# Side-chain substitutions in a nanobody against a GYD domain-containing protein

The target is a GYD domain-containing protein from the Terrabacteria group: MLRPIPSAREGGTEMPVYVTLIKWTDQGRKAAADLPARVAQVDQRIQQAGGKVLGNYLTMGRFDQVAVIEVPDDETAAKLAIVVAGRGNATTETLRAFTMEEMKKLI

The starting binder is a 113-residue nanobody: DVQLQASGGGSVQAGGSLRLSCVASQNIFSKSADGWYRQVPGSQRERVALIYKDNATYAGSVEGRFTISRDNAKNSIYLQMNNLKPEDSAVYYCRAGRSRIYWGQGTQVTVSS

Modelled complex:
Amino acid sequence: MLRPIPSAREGGTEMPVYVTLIKWTDQGRKAAADLPARVAQVDQRIQQAGGKVLGNYLTMGRFDQVAVIEVPDDETAAKLAIVVAGRGNATTETLRAFTMEEMKKLI
Amino acid sequence: DVQLQASGGGSVQAGGSLRLSCVASQNIFSKSADGWYRQVPGSQRERVALIYKDNATYAGSVEGRFTISRDNAKNSIYLQMNNLKPEDSAVYYCRAGRSRIYWGQGTQVTVSS
Repeated sequence: MLRPIPSAREGGTEMPVYVTLIKWTDQGRKAAADLPARVAQVDQRIQQAGGKVLGNYLTMGRFDQVAVIEVPDDETAAKLAIVVAGRGNATTETLRAFTMEEMKKLI
Repeated sequence: DVQLQASGGGSVQAGGSLRLSCVASQNIFSKSADGWYRQVPGSQRERVALIYKDNATYAGSVEGRFTISRDNAKNSIYLQMNNLKPEDSAVYYCRAGRSRIYWGQGTQVTVSS
């Protein structure tokens, strides 16, 4: 029996977007040569969940990196944050973000 | 190993409809992030629709026009594509799996004006 898969409440929702603000720890700074490999591992976890990296930037100022990603839900975003923090190379702040198009539907 | 076979592509005029099917060789679709992607030559494969934890998400460009569904008894997922536009022309690939990602061979969709 074919069961329809419910879309989002408004008839289909784009995958949630998250902005991740990343600060390196002392350990992470000392191991900076490994940063490309660490980023690739996180990217793989995102792809396995059906998500995508929309942008990833080295930044100046309070944070060392800013990543913009799509993952299916808050639980997936939270698990990624836990994995990253558990490695001891970085701490993160994660913001659930809405595109300008999505914002139009909220106001 | 899991094999995915996509079918249902073809040529259709703008405004038309097609239904894509993807059959898996094993019961895989309820355990993973399953869905449909599409690719035009020279571009990266882009996500069109994805089922995750029994909820669907869609690319903004297809929202309201495409519907993904799953029939676990037939080891299949489907993509109902309505109100097709020339911009929807692409090779469509189904995807399944989590730790290992499986892809179908693709089915061509061509929408002409």

The site comprises the target's N-terminal loop from Leu2 to Pro16, a helix end and turn from Gln47 to Gly50, the stretch from Glu70 to Thr76, and Lys105. The nanobody approaches it with CDR2, CDR3 and nearby framework residues. Numbering is sequential along each chain and follows no antibody scheme.

All structures and binding effects described here are computed, and none is measured in the laboratory. Each trial modifies the baseline, the best design up to that point, and is compared with it.

## 1. Y58R and S99E

In CDR2, Tyr58 rests against target Gly12 and pairs its backbone with target Thr13. In CDR3, Ser99 makes a backbone hydrogen bond to target Gln48. With both substituted, predicted affinity increases, and the variant becomes the baseline.

Both backbone bonds survive. Arg58 also lies along target Thr13 and hydrogen-bonds to the Gly12 backbone, while binder Ala56 gains backbone pairing with Thr13. A firmer hold on this loop may explain the gain, although the two substitutions cannot be separated.

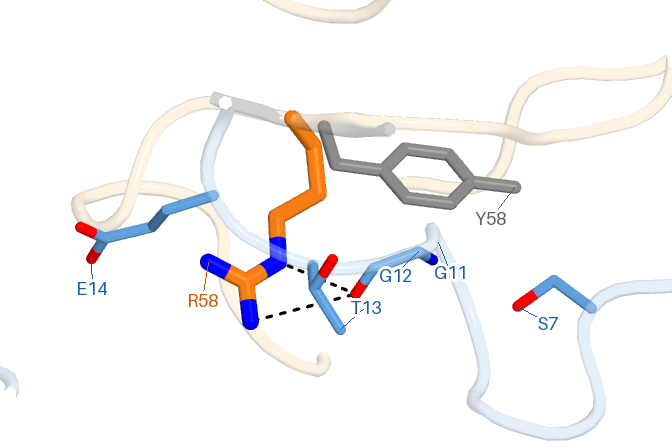
Y58R beside target Gly12, Thr13 and Glu14, with the old side chain gray, the new one orange and target residues blue. Only one of the repeated predictions is pictured each time, with dashes for its possible hydrogen bonds; the description keeps to bonds found in a majority of the models.

## 2. A33F

Ala33, in CDR1, sits against target Ala49. Phenylalanine here makes the nanobody far less likely to bind, by the model, and is not retained. No reliable binding geometry emerges, plausibly because a ring cannot fit where a methyl group already meets the target.

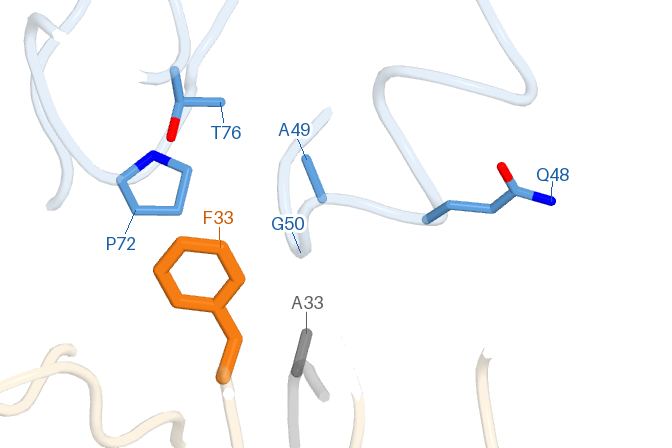
A33F near target Gln48, Ala49 and Gly50.

## 3. Y52K and T57P

Both positions belong to CDR2. Tyr52 contacts target Ala49 and Pro72 and hydrogen-bonds to Thr76, while Thr57 lies against target Glu14 and Met15. The pair is predicted to destabilize the complex severely and is discarded.

The variant cannot be placed with confidence. Lysine removes an aromatic surface, and proline constrains the backbone next to the pairing with the target loop; either could be responsible.

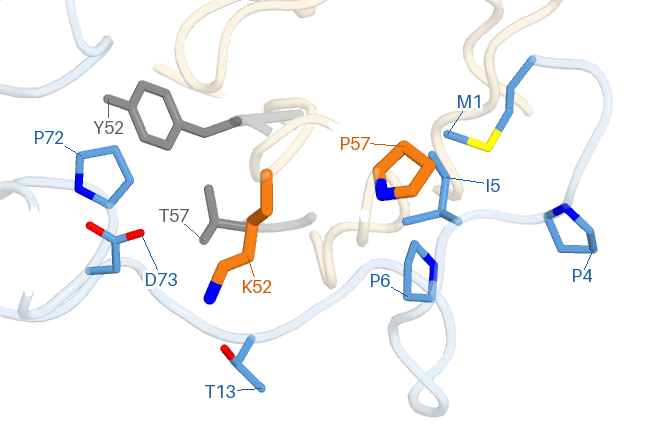
Y52K and T57P, laid onto the baseline pose, with target Ile5, Thr13, Pro72 and Asp73.

## 4. N55K

Asn55, in CDR2, has no persistent contact with the target. The lysine variant is predicted to bind better and is adopted as the baseline.

Lys55 finds no lasting partner either, and binder Lys53 loses its salt bridge to target Asp73. The contacts therefore do not explain the improvement.

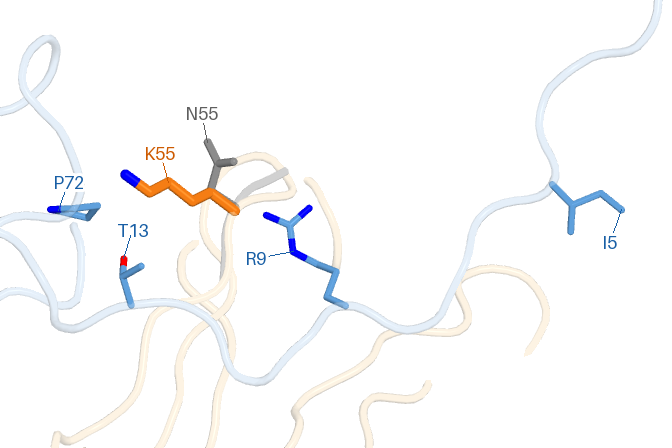
N55K with target Ile5, Arg9, Thr13 and Pro72.

## 5. T57N and R98T

Thr57 contacts target Glu14 and Met15, whereas Arg98 in CDR3 only grazes target Gln48. Predicted affinity decreases sharply, so the baseline stands.

Asn57 keeps Met15 but loses Glu14, and Thr98 remains peripheral. A more polar amide may be a poor neighbour for methionine, though a cost from R98T cannot be excluded.

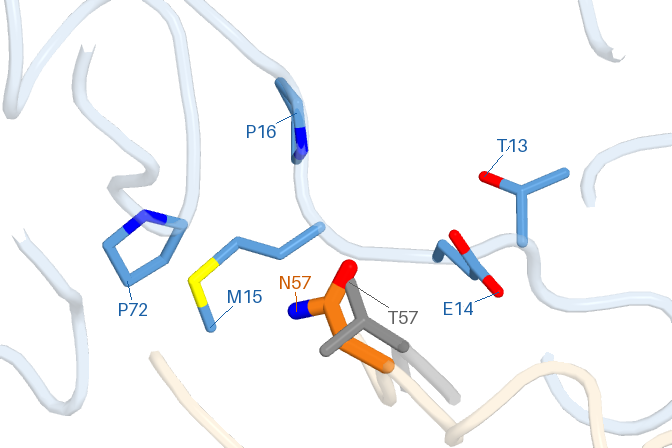
T57N beside target Glu14, Met15 and Pro16.

## 6. R98K

Here Arg98, with its marginal contact to target Gln48, is substituted alone. Predicted affinity is essentially unchanged, and arginine stays. Lysine preserves the charge and the same faint contact, suggesting that the guanidinium group has no specific role.

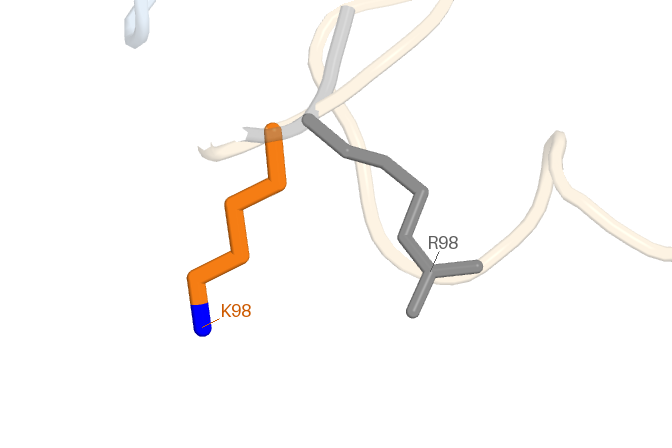
R98K, with no target residue close enough to be drawn.

## 7. A56T

Ala56, in CDR2, pairs its backbone with target Thr13. The threonine variant is about as likely to bind, by the model, and is not carried forward.

Thr56 loses the pairing and merely brushes target residues 11 to 13, but binder Thr67 gains a hydrogen bond to the backbone of target Glu10. These changes may offset each other.

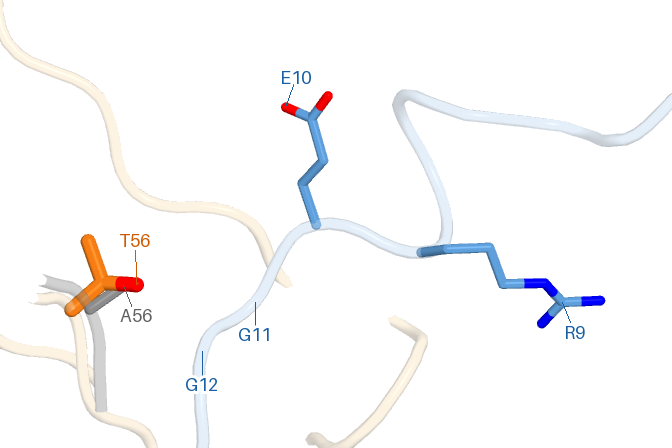
A56T beside target Glu10, Gly11 and Gly12.

## 8. R58L and I101T

Arg58 lies along target Gly11 to Thr13, hydrogen-bonding to the backbones of Gly12 and Thr13. Ile101, in CDR3, contacts target Gln47. The double variant is predicted to bind much worse and is rejected.

Leu58 only skims target Thr13 and Glu14, and Thr101 scarcely reaches target Gln48. Binder Ala56 loses its backbone pairing, and binder Glu63 its salt bridge to target Lys105. Leucine has no polar group to offer the exposed loop backbone, which may loosen this region, but the smaller residue at 101 could also contribute.

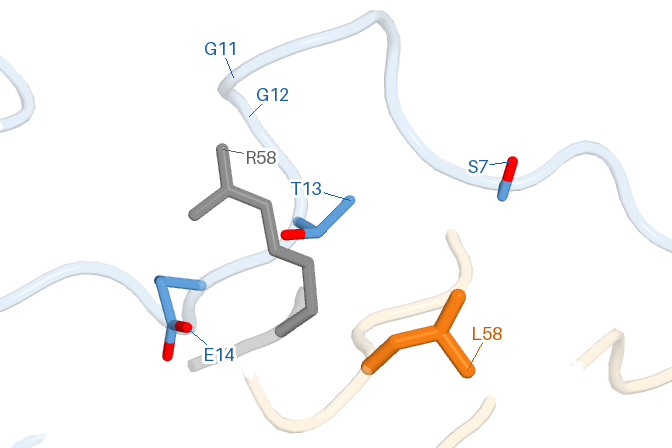
R58L alongside target Gly11, Gly12, Thr13 and Glu14.

## 9. K53R and T57W

Lys53, in CDR2, forms a salt bridge with target Glu75 and lies near the like charge of target Lys79. Thr57 contacts target Glu14 and Met15. A large decrease in predicted affinity follows, leaving the baseline in place.

Arg53 bridges to both Asp73 and Glu75, and Trp57 extends to target Pro16 and Pro72. However, binder Ala56 loses its pairing with target Thr13, and binder Arg58 releases target Gly12. The bulky indole may gain its contacts by displacing the loop, although its effect is not isolated from that of K53R.

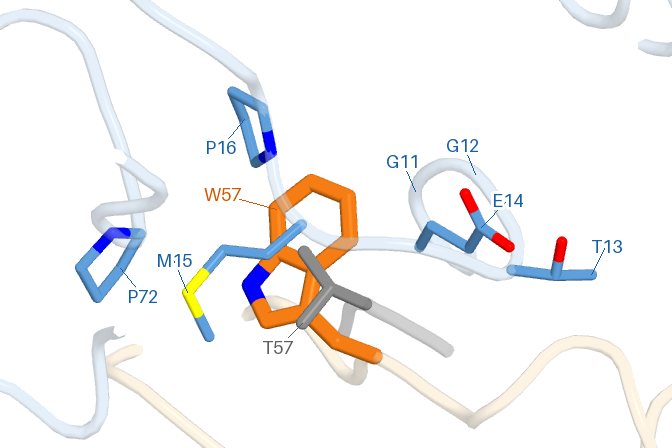
T57W among target Glu14, Met15, Pro16 and Pro72.

## 10. L50E

Leu50, in CDR2, lies against target Gly50. Glutamate is predicted to destabilize the complex greatly, and leucine is kept. The model finds no dependable arrangement of the two proteins. Burying a carboxylate against a glycine, which offers no compensating charge, is a likely cause.

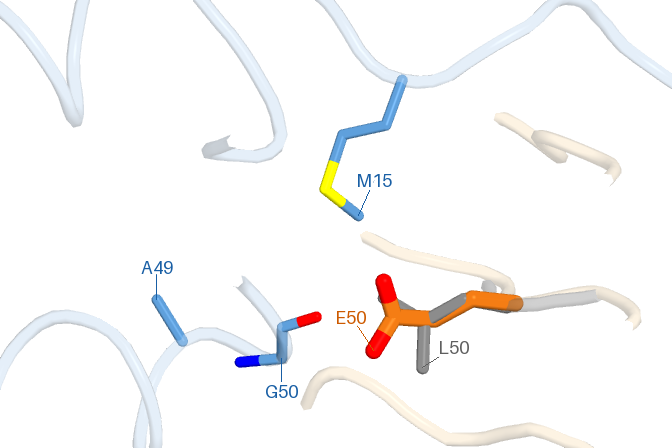
L50E, laid onto the baseline pose, near target Met15, Ala49 and Gly50.

## 11. Y52F and I101V

Tyr52 contacts target Pro72 and hydrogen-bonds to Thr76, and Ile101 touches target Gln47. Together the substitutions make binding less likely, by the model, and the baseline is unchanged.

Phe52 keeps the proline contact but lacks the hydroxyl needed to reach Thr76. Val101 shifts to target Gln48, and binder Lys53 regains target Asp73. The cost could lie in the missing hydroxyl or in the shorter side chain at 101.

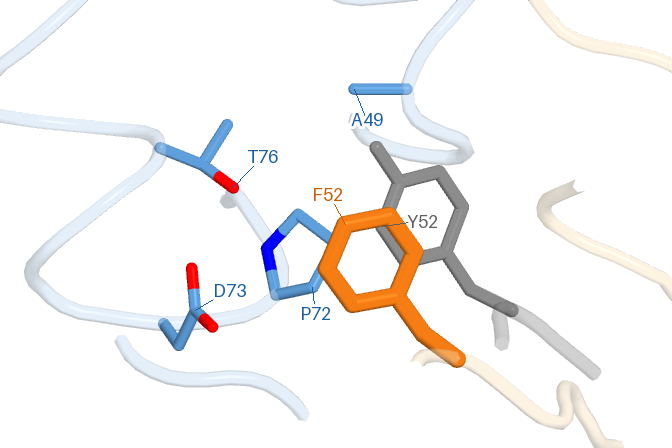
Y52F with target Ala49, Pro72, Asp73 and Thr76.

## 12. Y52F and T57F

Tyr52, which engages target Pro72 and Thr76, is now substituted together with Thr57, the neighbour of target Glu14 and Met15. This combination is predicted to stabilize the complex and becomes the new baseline.

Phe52 again retains only Pro72, while Phe57 spans target Met15, Pro16 and Pro72. Binder Arg58 gains a salt bridge to target Glu14, Lys53 again reaches target Asp73, and Ile101 moves to target Gln48. A phenyl ring seems to cover the nonpolar patch without displacing the loop. Since trial 11 shares Y52F, the contrast points to T57F as helpful, I101V as harmful, or both.

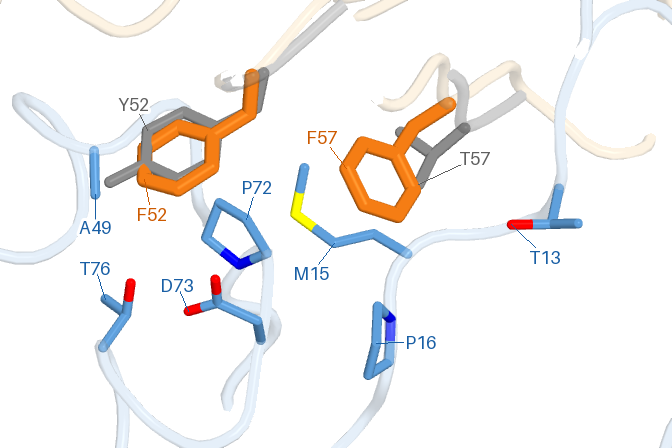
T57F and Y52F around target Met15, Pro16, Pro72 and Thr76.

## 13. G97D

Gly97, in CDR3, makes only glancing contact with target Gln48. With aspartate, predicted affinity decreases, so glycine remains.

Asp97 presses against Gln48, but binder Glu99 loses its backbone bond to that residue and binder Leu50 parts from target Gly50. The added side chain probably nudges this end of the interface out of position.

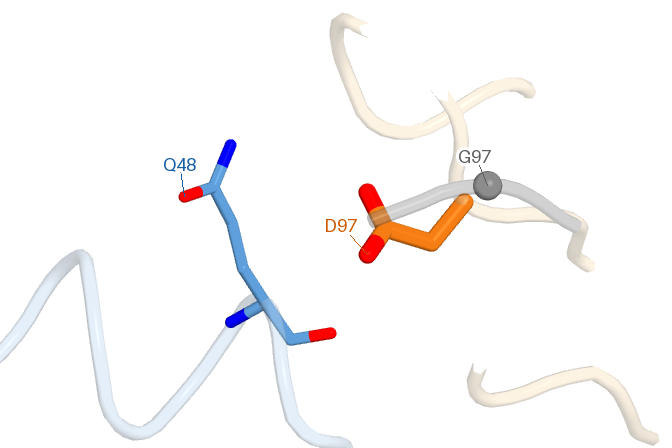
G97D next to target Gln48.

## 14. A56P and F57L

Ala56 pairs with the backbone of target Thr13, and Phe57 covers target Met15, Pro16 and Pro72. The resulting design is predicted to bind far worse and is set aside.

Pro56 keeps the pairing and adds contact with target Gly11 and Gly12. Leu57 retains only Pro72, and binder Arg58 loses its salt bridge to target Glu14. Leucine appears unable to span the patch, though proline may also strain the loop.

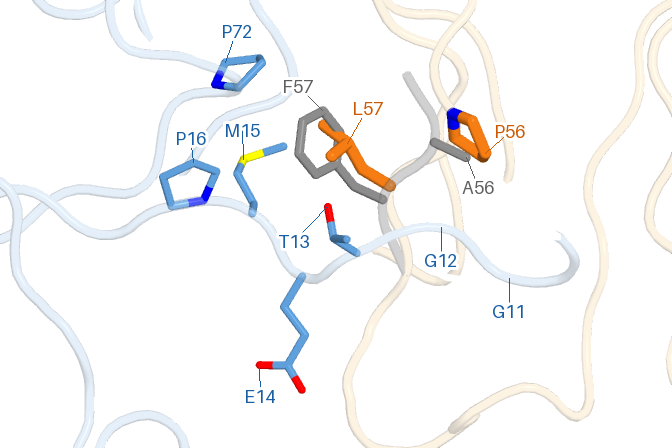
F57L and A56P with target Gly12, Thr13, Met15, Pro16 and Pro72.

## 15. I51P and R95S

Ile51, in CDR2, contacts target Ile5, and Arg95, in CDR3, hydrogen-bonds to the backbones of target Gln47 and Gln48. By the model, the variant is much less likely to bind, and neither substitution is kept.

No trustworthy complex is obtained. Serine is probably too short to reach the carbonyls at the helix end, and proline may distort the start of CDR2. Their separate effects are unknown.

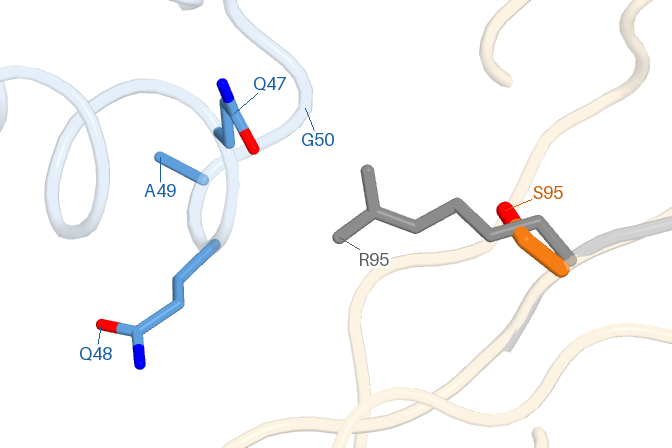
R95S, laid onto the baseline pose, facing target Gln47, Gln48, Ala49 and Gly50.

## 16. A33G and F57L

Ala33 now lightly touches target Gln48 to Gly50, while Phe57 lies over target Met15, Pro16 and Pro72. Predicted affinity decreases steeply, and the baseline holds.

Gly33 has no stable contact, and Leu57 again keeps only Pro72. Binder Ala56 and Arg58 lose their bonds to target Thr13 and Gly12, respectively, although new bonds form to target Ser7 and Glu14. The resemblance to trial 14 implicates F57L without isolating it.

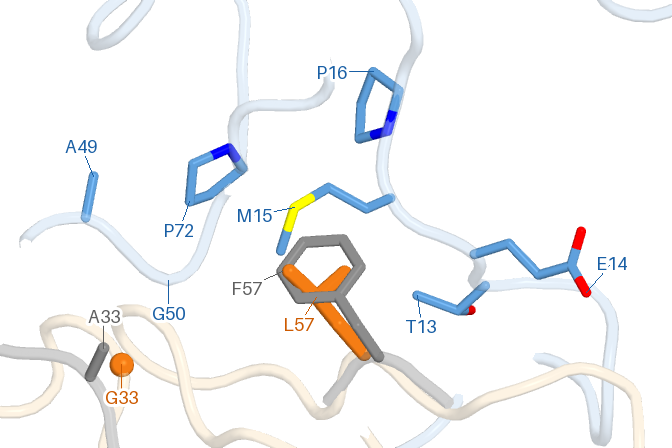
F57L and A33G with target Met15, Pro16, Ala49 and Pro72.

## 17. R98K

Arg98 still only brushes target Gln48 in the present baseline. Lysine is predicted to bind about equally well and is not adopted. Its contact is just as slight, and a regained contact between binder Ile101 and target Gln47 brings no evident benefit.

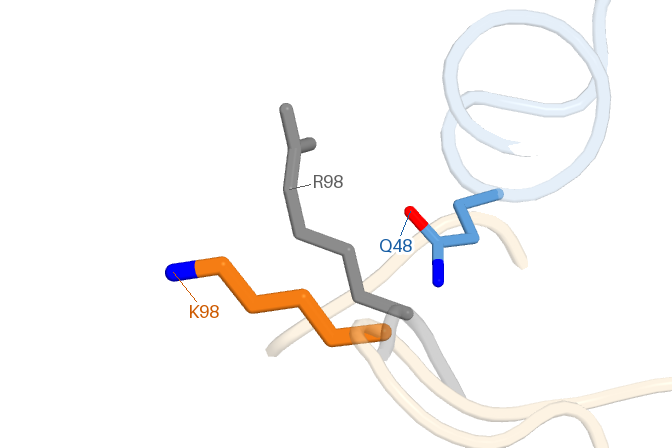
R98K near target Gln48.

## 18. R98H

Histidine replaces the same Arg98 at the margin of target Gln48. The predicted stability of the complex is little altered, and arginine is retained. His98 is equally peripheral and should be mostly uncharged, so a positive charge seems unnecessary here.

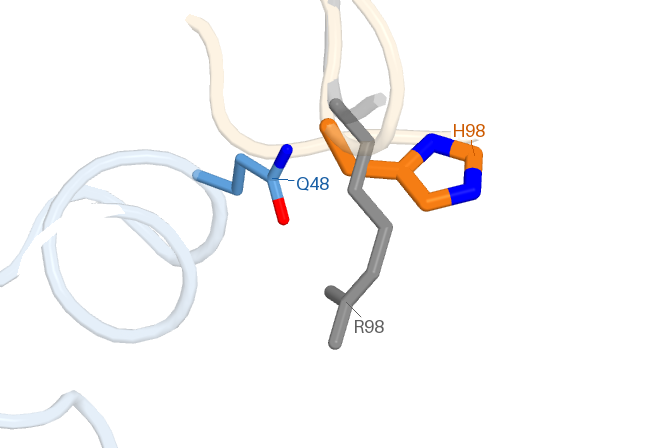
R98H near target Gln48.

## The resulting design

The best design is that of trial 12, carrying Y52F, N55K, T57F, Y58R and S99E. It has a confidently modelled interface and is predicted to bind far better than the starting nanobody.

Its sequence is: DVQLQASGGGSVQAGGSLRLSCVASQNIFSKSADGWYRQVPGSQRERVALIFKDKAFRAGSVEGRFTISRDNAKNSIYLQMNNLKPEDSAVYYCRAGRERIYWGQGTQVTVSS

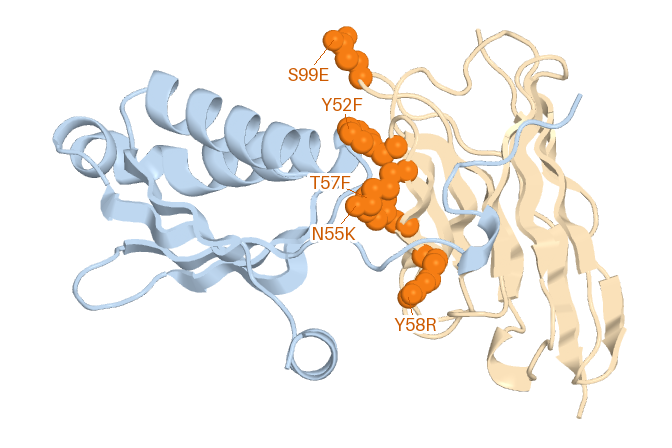
The final complex, with the target pale blue, the binder pale orange and side chains that differ from the start as orange spheres.

## What the predictions favor

CDR2 carries much of the modelled interface. The predictions favor phenylalanine at binder position 57, over target Met15, Pro16 and Pro72, with another aromatic ring at 52 whose hydroxyl is dispensable in that setting. At 58 they favor arginine, which can bond to the target loop's backbone and pair with Glu14. Lysine is preferred to asparagine at 55, for no reason evident in the contacts.

Opposite the target's Gln47 to Gly50, the preferred binder has a small Ala33, a nonpolar Leu50 and no side chain at 97. Arg95 and Ile101 are worth keeping, though both are varied only in combination. Binder Lys53, Arg47 and Glu63 supply charges complementary to target Asp73 and Glu75, Glu70, and Lys105, respectively; the last two binder positions are untested. Position 98 tolerates lysine or histidine, and 56 tolerates threonine.

The clearest things to avoid are a bulky ring at 33 and an acidic side chain at 50 or 97. Paired substitutions also argue, less directly, against proline at 51 or 57, leucine at 58, and asparagine, leucine or tryptophan at 57. Throughout, added contact tends to bring no predicted gain when it costs the backbone hydrogen bonds that align the two proteins.